Designing a nanobody against a DUF6054 family protein

An isoleucine, set on a strand just past a loop bearing two glutamates, offers a hydrophobic foothold on an acidic stretch of the target, a DUF6054 family protein from Sporolactobacillus. The sequence shown may be one domain of that protein. The binder is a 115-residue nanobody (VHH).

Target sequence: MADRSFLVSVSIEDAVKLVKQAAGADQVHELQTESEEIKQCILAFQKYFFRNSSYAALTAVIDNISGKTKISVVITGGSGSIFGSWDWGATYDWLEEFMGCFSNSIIEE

Starting nanobody: QVQLVESGGALVQPGGSLRLSCAASGFTSGIPAMRWYRQAPGKEREWVAGMFTVNGYTSYEDSVKGRFTISRDDARNTVYLQMNSLKPEDTAVYYCNVYAGRNYWGQGTQVTVSS

Structure prediction before any mutation:
């Protein structure tokens, strides 16, 4: 399992678009919830990894609850074993590719 | 009219626990978000935790994740911050914030973590 949370300088609407592009995988779920200017979007993606002969999933939660746009992402394998059969290098590679798409918009706090 | 009153700030030893309360009154409609901020001496106010009230989703600043829990008592219109495993760097004035079309702030409650 690989995960990361970070703030971005773009609007939540633009952040949702960037996450869809950055995931580079089949989108399998989208849920949007909003009340006035506070919004949350949950996106899920899946990707097949031949070297693991299985799927991995990327789940992203994008929200502006703090007043800034936050992206929380987790990537996990689909083989069902947390101790052995999954090559976590593929998961970390996917996370690094994903993060690369935000290099110009990440806010350091 | 609209009023936020924080309470529960205290002096506590490192590793201790503390629960802050924020009583909200005067809001005429639903509250979209409830938040906690803190301000340490000589620093800017920073967001600590927030709740999206529509679905109860909670979000935390990384340094407090796993140690702090934001919650709400619907019946009493009160938001809480349970703070566990407190560290000296958690020393700050803690502010309740409600977003309801605009930001509403309380006057703050002092938390001091010191041996």
């Amino acid at each position: 399992m690989a995960d990361r949370s970070f703030l971005v300088s773009v609007s939540i609407e633009d952040a949702v678009k960037l996450v869809k592009q950055a995931a580079g995988a089949d989108q399998v779920h989208e849920l949007q919830t909003e009340s006035e200017e506070i919004k949350q979007c949950i996106l899920a993606f899946q990707k097949y990894f031949f070297r693991n002969s299985s799927y991995a999933a990327l789940t992203a939660v994008i929200d502006n609850i703090s007043g800034k746009t936050k992206i929380s992402v987790v990537i996990t394998g689909g083989s069902g074993s947390i101790f052995g059969s999954w090559d976590w290098g593929a998961t970390y590679d996917w996370l690094e590719e994903f993060m690369g798409c935000f290099s110009n918009s990440i806010i350091e706090e | 009219q609209v009023q936020l009153v924080e309470s529960g700030g205290a002096l506590v030893q490192p590793g201790g626990s503390l629960r802050l309360s924020c009583a909200a009154s005067g809001f005429t409609s639903g509250i979209p978000a409830m938040r906690w901020y803190r301000q340490a001496p000589g620093k800017e106010r920073e967001w600590v935790a927030g709740m999206f009230t529509v679905n109860g989703y909670t979000s935390y600043e990384d340094s407090v994740k796993g140690r702090f829990t934001i919650s709400r008592d619907d019946a009493r219109n009160t938001v809480y911050l349970q703070m566990n495993s407190l560290k000296p760097e958690d020393t700050a004035v803690y502010y309740c914030n409600v977003y309801a079309g605009r930001n509403y702030w309380g006057q703050g409650t002092q938390v001091t973590v010191s041996s």

All structures and outcomes here come from computed predictions, not from measurements of binding. Numbering runs sequentially along each chain and follows no antibody scheme. Every mutation is in the nanobody, and each mutant is compared with the parent sequence, meaning the best design up to that point.

1. Q: What does F52->M, in CDR2, do to the starting design? A: The mutant ranks higher and becomes the parent sequence. F52 lies against target T33, E34, S35, I38, Q40 and I65. Methionine keeps T33, E34 and I38, adds K39 and leaves the others. Elsewhere, binder P32 reaches target S35 and binder Y57 gains a hydrogen bond to target D63, while binder S59 loses its bond to target K70. A flexible hydrophobic chain may fit this strand better than a rigid ring, letting its neighbours settle.

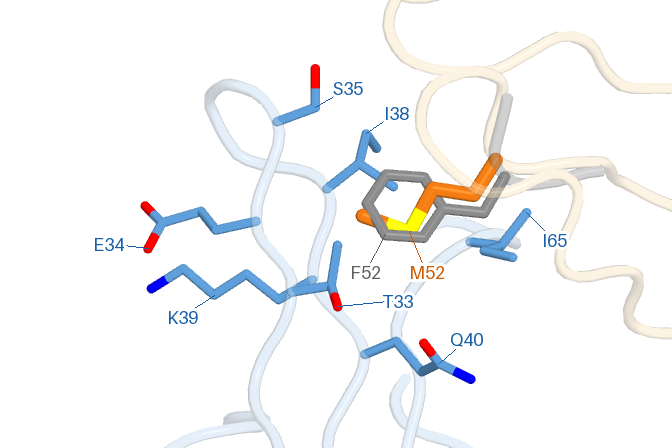
F52->M beside target T33, E34, I38 and K39, with the old side chain gray, the new one orange and target residues blue. Each close-up shows one of several predicted models, with close polar atoms joined by dashes; a bond that most other predictions lack is treated as absent in the text.

2. Q: How does G50->P, also in CDR2, fare? A: It ranks far lower, and the model cannot place the nanobody reliably. G50 only grazes target I65. Proline adds bulk, restricts the backbone and removes an amide hydrogen, so it may crowd I65 or distort the nanobody's own strand.

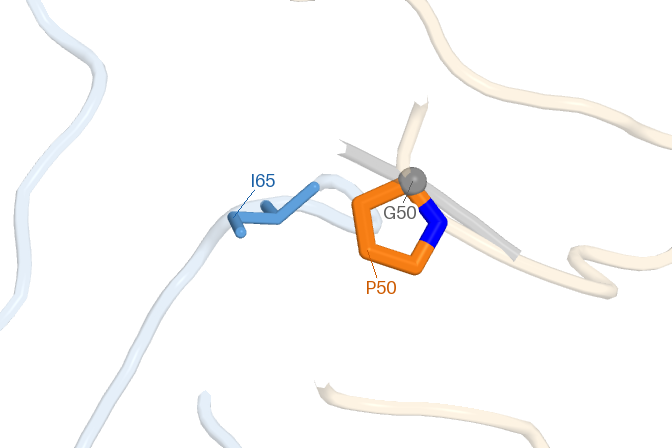
G50->P near target I65, laid onto the parent's pose.

3. Q: What follows from Y99->W in CDR3? A: The mutation is predicted to be neutral and is not kept. Y99 hydrogen-bonds to target E37 and rests against E37 and I38. Tryptophan retains only I38, while binder V54 picks up target S35. The tyrosine's hold on E37 appears dispensable.

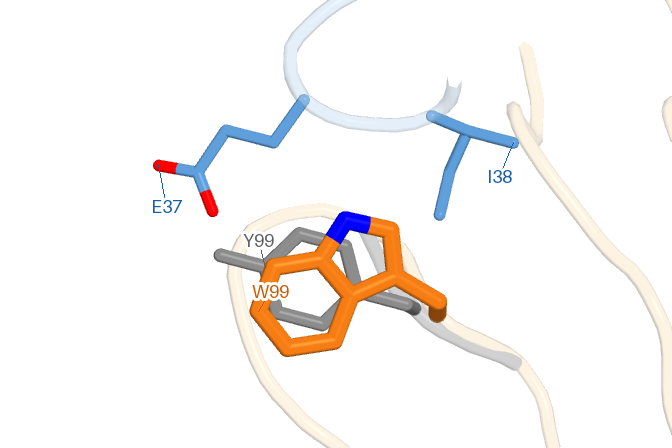
Y99->W beside target E37 and I38.

4. Q: And Y99->F at the same position? A: The ranking is about the same, so tyrosine stays. Phenylalanine still touches target E37 and I38 but lacks the hydroxyl that bonds to E37. This cleaner test suggests that the hydrogen bond adds little, perhaps because water serves the glutamate equally well.

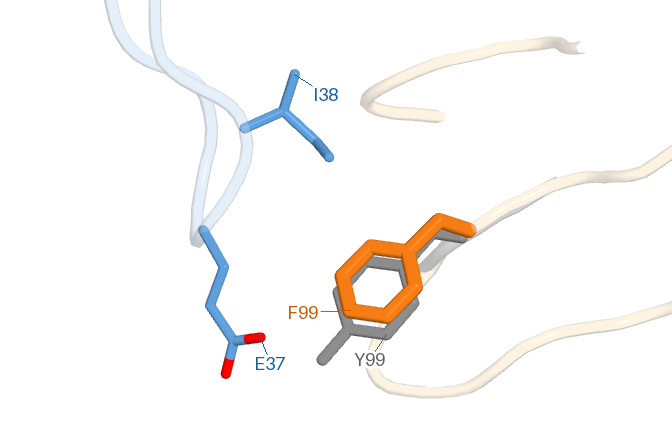
Y99->F beside target E37 and I38.

5. Q: What is the effect of R35->S in CDR1 with Y57->K in CDR2? A: The mutant is predicted to bind far worse, and its placement is uncertain. In the parent sequence, R35 touches target I65 and hydrogen-bonds to its backbone, while Y57 covers target Q40, V61, D63 and I65 and bonds to D63. Serine is probably too short to replace arginine, and lysine lacks tyrosine's flat face. Either loss could be responsible.

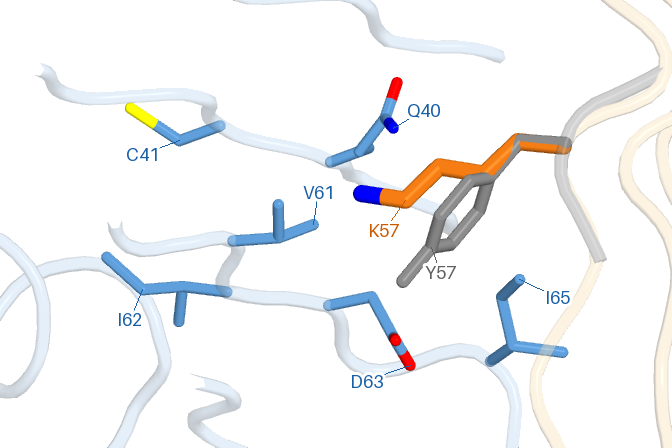
Y57->K near target Q40, V61, D63 and I65, laid onto the parent's pose.

6. Q: How does G30->S in CDR1 with Y99->K in CDR3 compare? A: This pair ranks higher, and both mutations enter the parent sequence. Position 30 makes no lasting contact with the target as either residue. K99 gives up tyrosine's contact with target I38 but stays against E37, now forming a salt bridge. A positive charge beside an acidic loop is a plausible explanation, although S30 could also influence the shape of CDR1 and neither mutation is tested alone.

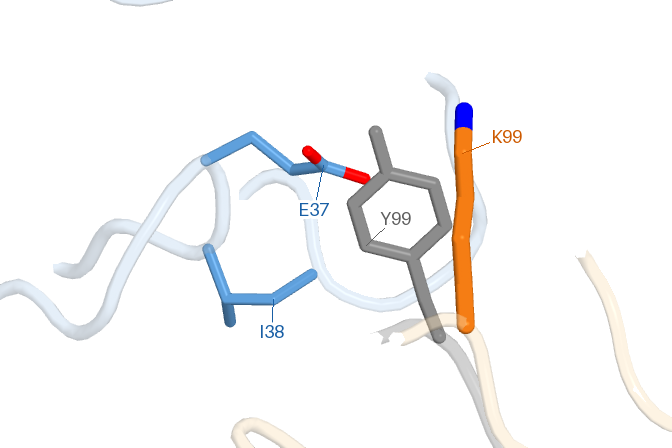
Y99->K beside target E37 and I38.

7. Q: What happens with P32->L in CDR1 and S59->Y in CDR2? A: The combination is predicted to be strongly deleterious, and no dependable binding mode emerges. P32 sits against target S35, E36 and I38, and S59 now hydrogen-bonds to target D63. Both replacements are larger, and leucine also releases proline's restraint on the loop. Crowding or a change in loop shape may be the cause.

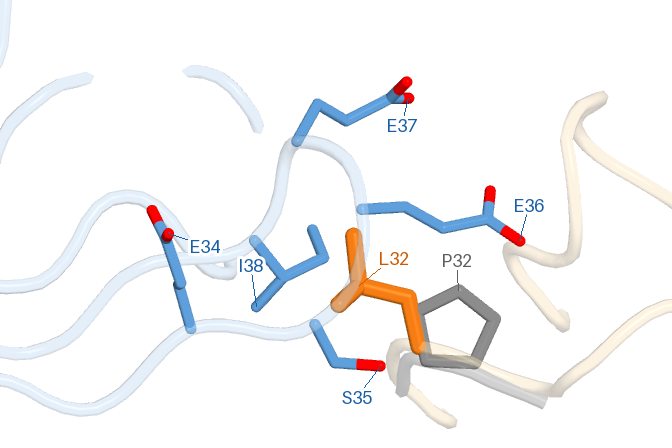
P32->L near target S35, E36 and I38, laid onto the parent's pose.

8. Q: What does Y57->D do on its own? A: The mutant ranks far lower, with no trustworthy model of the complex. Aspartate removes the ring that spans target Q40, V61, D63 and I65, and it would put a negative charge near D63. Lost packing and repulsion probably combine, and this time the effect belongs to position 57 alone.

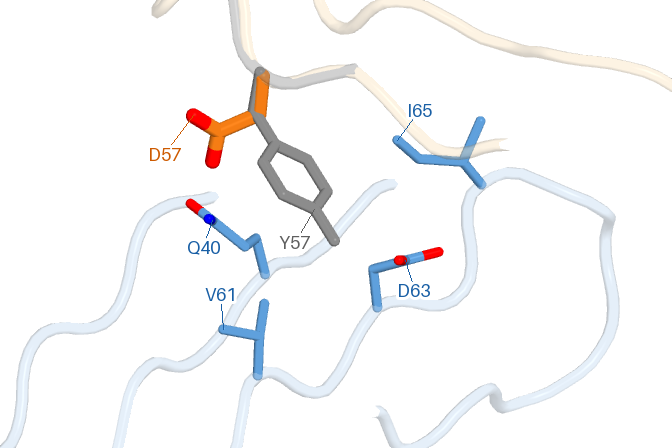
Y57->D near target Q40, V61, D63 and I65, laid onto the parent's pose.

9. Q: Where does A33->I, in CDR1, stand? A: It is predicted to bind better and is carried forward. Alanine touches only target I38, whereas isoleucine also reaches S35 and E36, apparently filling spare room. Binder W47 gains target I65, and binder N55 and D62 form hydrogen bonds to target T33 and S5, respectively. In exchange, binder P32 leaves target S35, binder K99 stops resting against target E37, and binder Y37 loses its bond to the backbone of target S66.

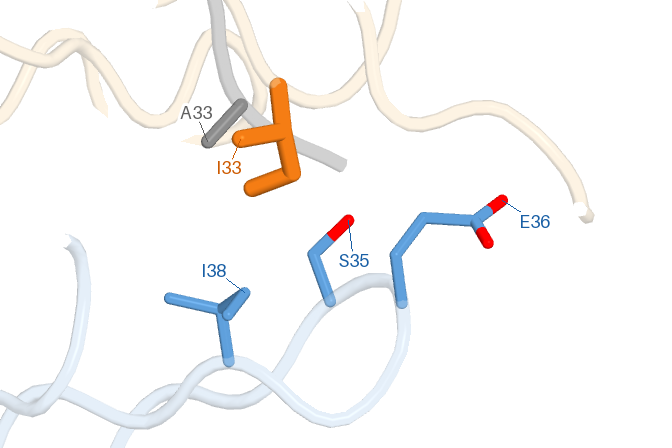
A33->I beside target S35, E36 and I38.

10. Q: How do R35->Y in CDR1 and S59->F in CDR2 fare together? A: They rank far lower, leaving the nanobody's position in doubt. The parent's hydrogen bonds, from R35 to the backbone of target I65 and from S59 to target D63, are both at stake. Tyrosine lacks arginine's flexible reach, and phenylalanine is bulky and has no hydroxyl. Their separate effects are unknown.

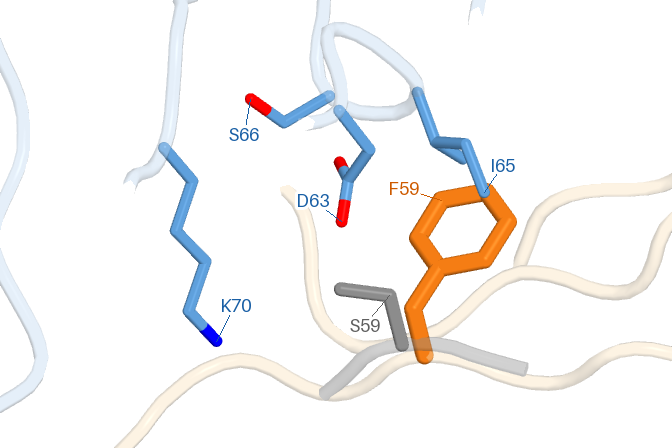
S59->F near target D63, I65, S66 and K70, laid onto the parent's pose.

11. Q: What comes of V54->I in CDR2? A: The prediction is essentially unchanged, and valine remains. Both side chains merely brush target T33 and S35. The extra carbon seems to find nothing to fill at this edge of the interface.

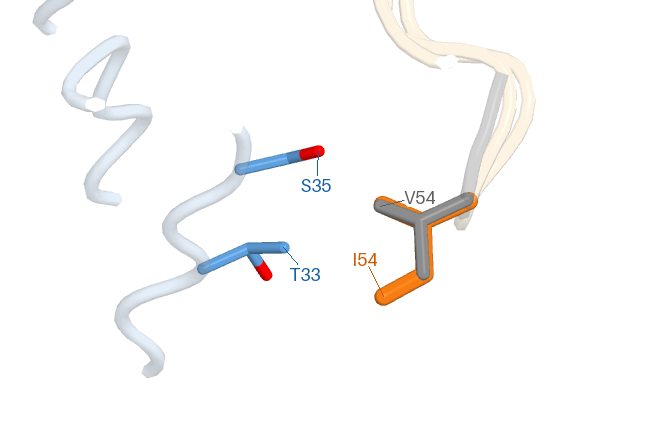
V54->I beside target T33 and S35.

12. Q: What about G50->Q with Y57->R, both in CDR2? A: Predicted binding is far worse, and the complex cannot be modelled with confidence. Glutamine adds a side chain where glycine lies near target I65. Arginine could in principle pair with target D63, but may not reproduce tyrosine's fit over V61 and I65. Each position has already proved sensitive alone, so either could account for the result.

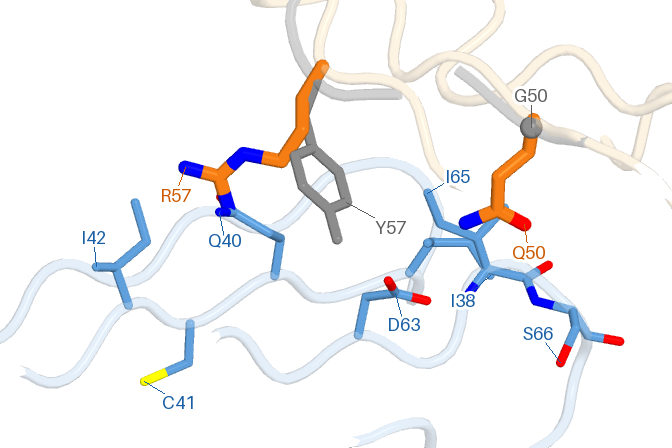
G50->Q and Y57->R near target Q40, D63 and I65, laid onto the parent's pose.

13. Q: What is the result of M52->D with S59->E, both in CDR2? A: The mutant ranks far lower and finds no convincing orientation. M52 now lies against target T33, E34, I38 and I65, so aspartate would bring a charge next to the isoleucines and E34. Glutamate at 59 would face target D63, serine's hydrogen-bond partner. Both look poorly matched to this acidic, partly hydrophobic surface, but their contributions cannot be separated.

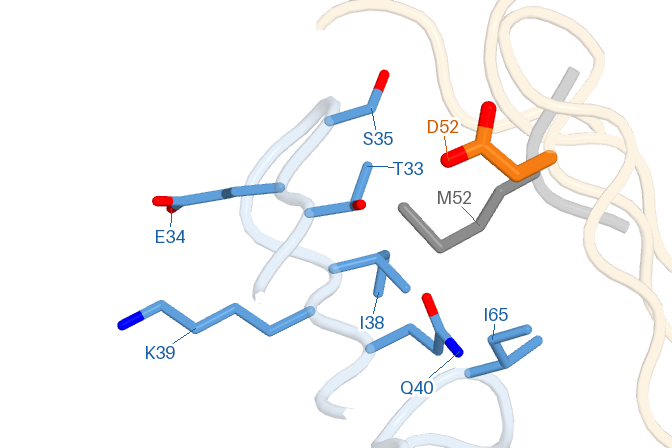
M52->D near target T33, E34, I38 and I65, laid onto the parent's pose.

14. Q: How does P32->S with I33->L, both in CDR1, compare? A: The pair is predicted to be deleterious and is dropped. S32 keeps proline's contact with target E36 and adds a hydrogen bond to it. L33 keeps target I38 but trades S35 and E36 for I65. The bonds from binder K99 to the backbone of target E36 and from binder D62 to target S5 disappear. Leucine's different branching or a looser loop may outweigh the new bond.

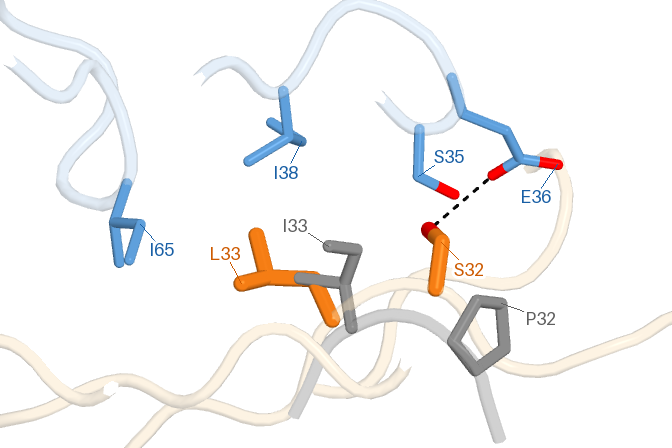
P32->S and I33->L beside target S35, E36, I38 and I65.

15. Q: What do S59->A in CDR2 and A100->V in CDR3 bring? A: The mutant ranks lower, so neither is retained. A59 cannot hydrogen-bond to target D63 and only skims D63 and I65. V100, like alanine, scarcely meets target E36. Binder M52 and Y57 both lose target I65, and binder D62 loses target S5. The missing serine hydroxyl is the likelier cause, though that is an inference.

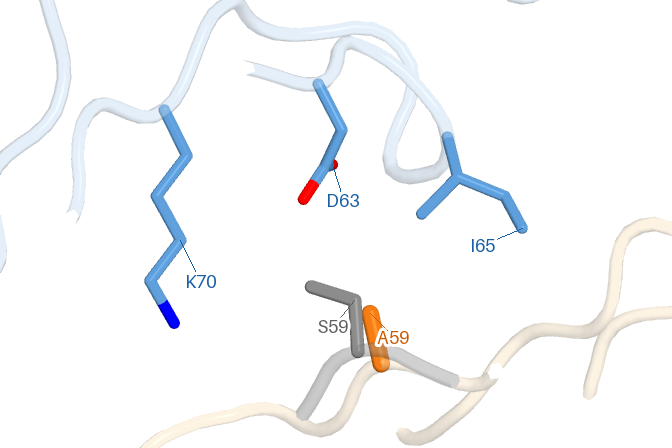
S59->A beside target D63, I65 and K70.

16. Q: What does A100->N do alone? A: It is predicted to be neutral, and the parent sequence stands. Asparagine remains at the fringe of target E36 and makes no new bond. This tolerance fits the idea that position 59 matters more in the previous mutant, although valine itself is not tested alone.

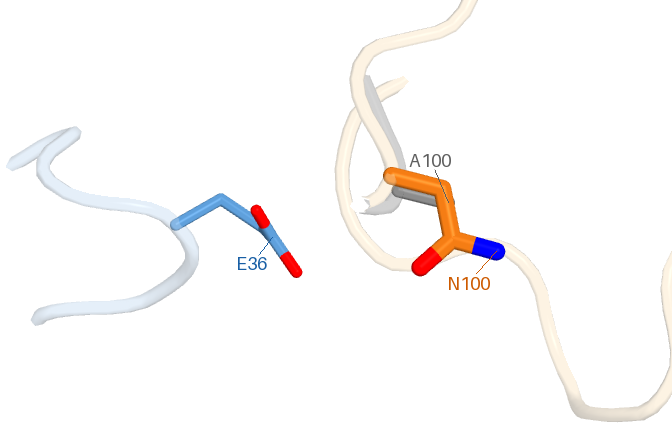
A100->N beside target E36.

17. Q: How does P32->V in CDR1 with G101->A in CDR3 fare? A: The mutant is predicted to bind far worse and is set aside. V32 touches target S35 instead of E36, and A101 loses glycine's backbone hydrogen bond to E36. Binder I33 shifts from target S35 and E36 toward I65, while binder R35 no longer rests against I65. Binder K99 gains a salt bridge to target E36, which evidently does not compensate. Proline and glycine both have unusual backbone preferences, so either replacement may reshape a loop.

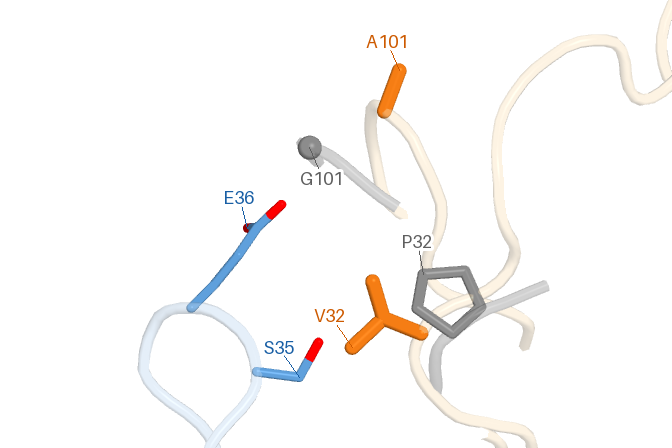
P32->V and G101->A beside target S35 and E36.

The best design is the ninth mutant, carrying G30->S, A33->I, F52->M and Y99->K. It ranks far higher than the starting design, and its interface is predicted with confidence.

Final nanobody: QVQLVESGGALVQPGGSLRLSCAASGFTSSIPIMRWYRQAPGKEREWVAGMMTVNGYTSYEDSVKGRFTISRDDARNTVYLQMNSLKPEDTAVYYCNVKAGRNYWGQGTQVTVSS

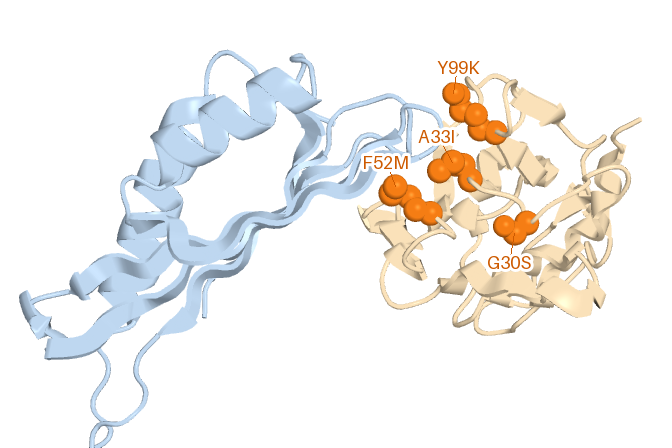
The final complex, with the target pale blue, the nanobody pale orange and side chains that differ from the start as orange spheres.

The predictions favor hydrophobic cover for target I38 and I65, surrounded by well-placed polar groups. In the binder, branched I33 and flexible M52 meet I38, while W47, M52 and the aromatic ring of Y57 cover I65. R35 reaches the backbone of target I65, the hydroxyls of Y57 and S59 bond to target D63, and N55 bonds to target T33 and Q40. Binder Y60 and D62 engage target K70, although binder E61 and D62 lie near the like charge of target E109.

At the target's acidic loop, the favored binder has P32, G101 and a positive K99, whose final contact is with E36, including its backbone, rather than with E37. Binder positions 54 and 100 tolerate the modest changes tried alone. The predictions most clearly disfavor proline at 50 and aspartate at 57. Evidence from paired mutations also argues against other charged residues at 57, acids at 52 or 59, bulky rings or loss of the hydroxyl at 59, leucine at 33, and replacing P32, R35 or G101.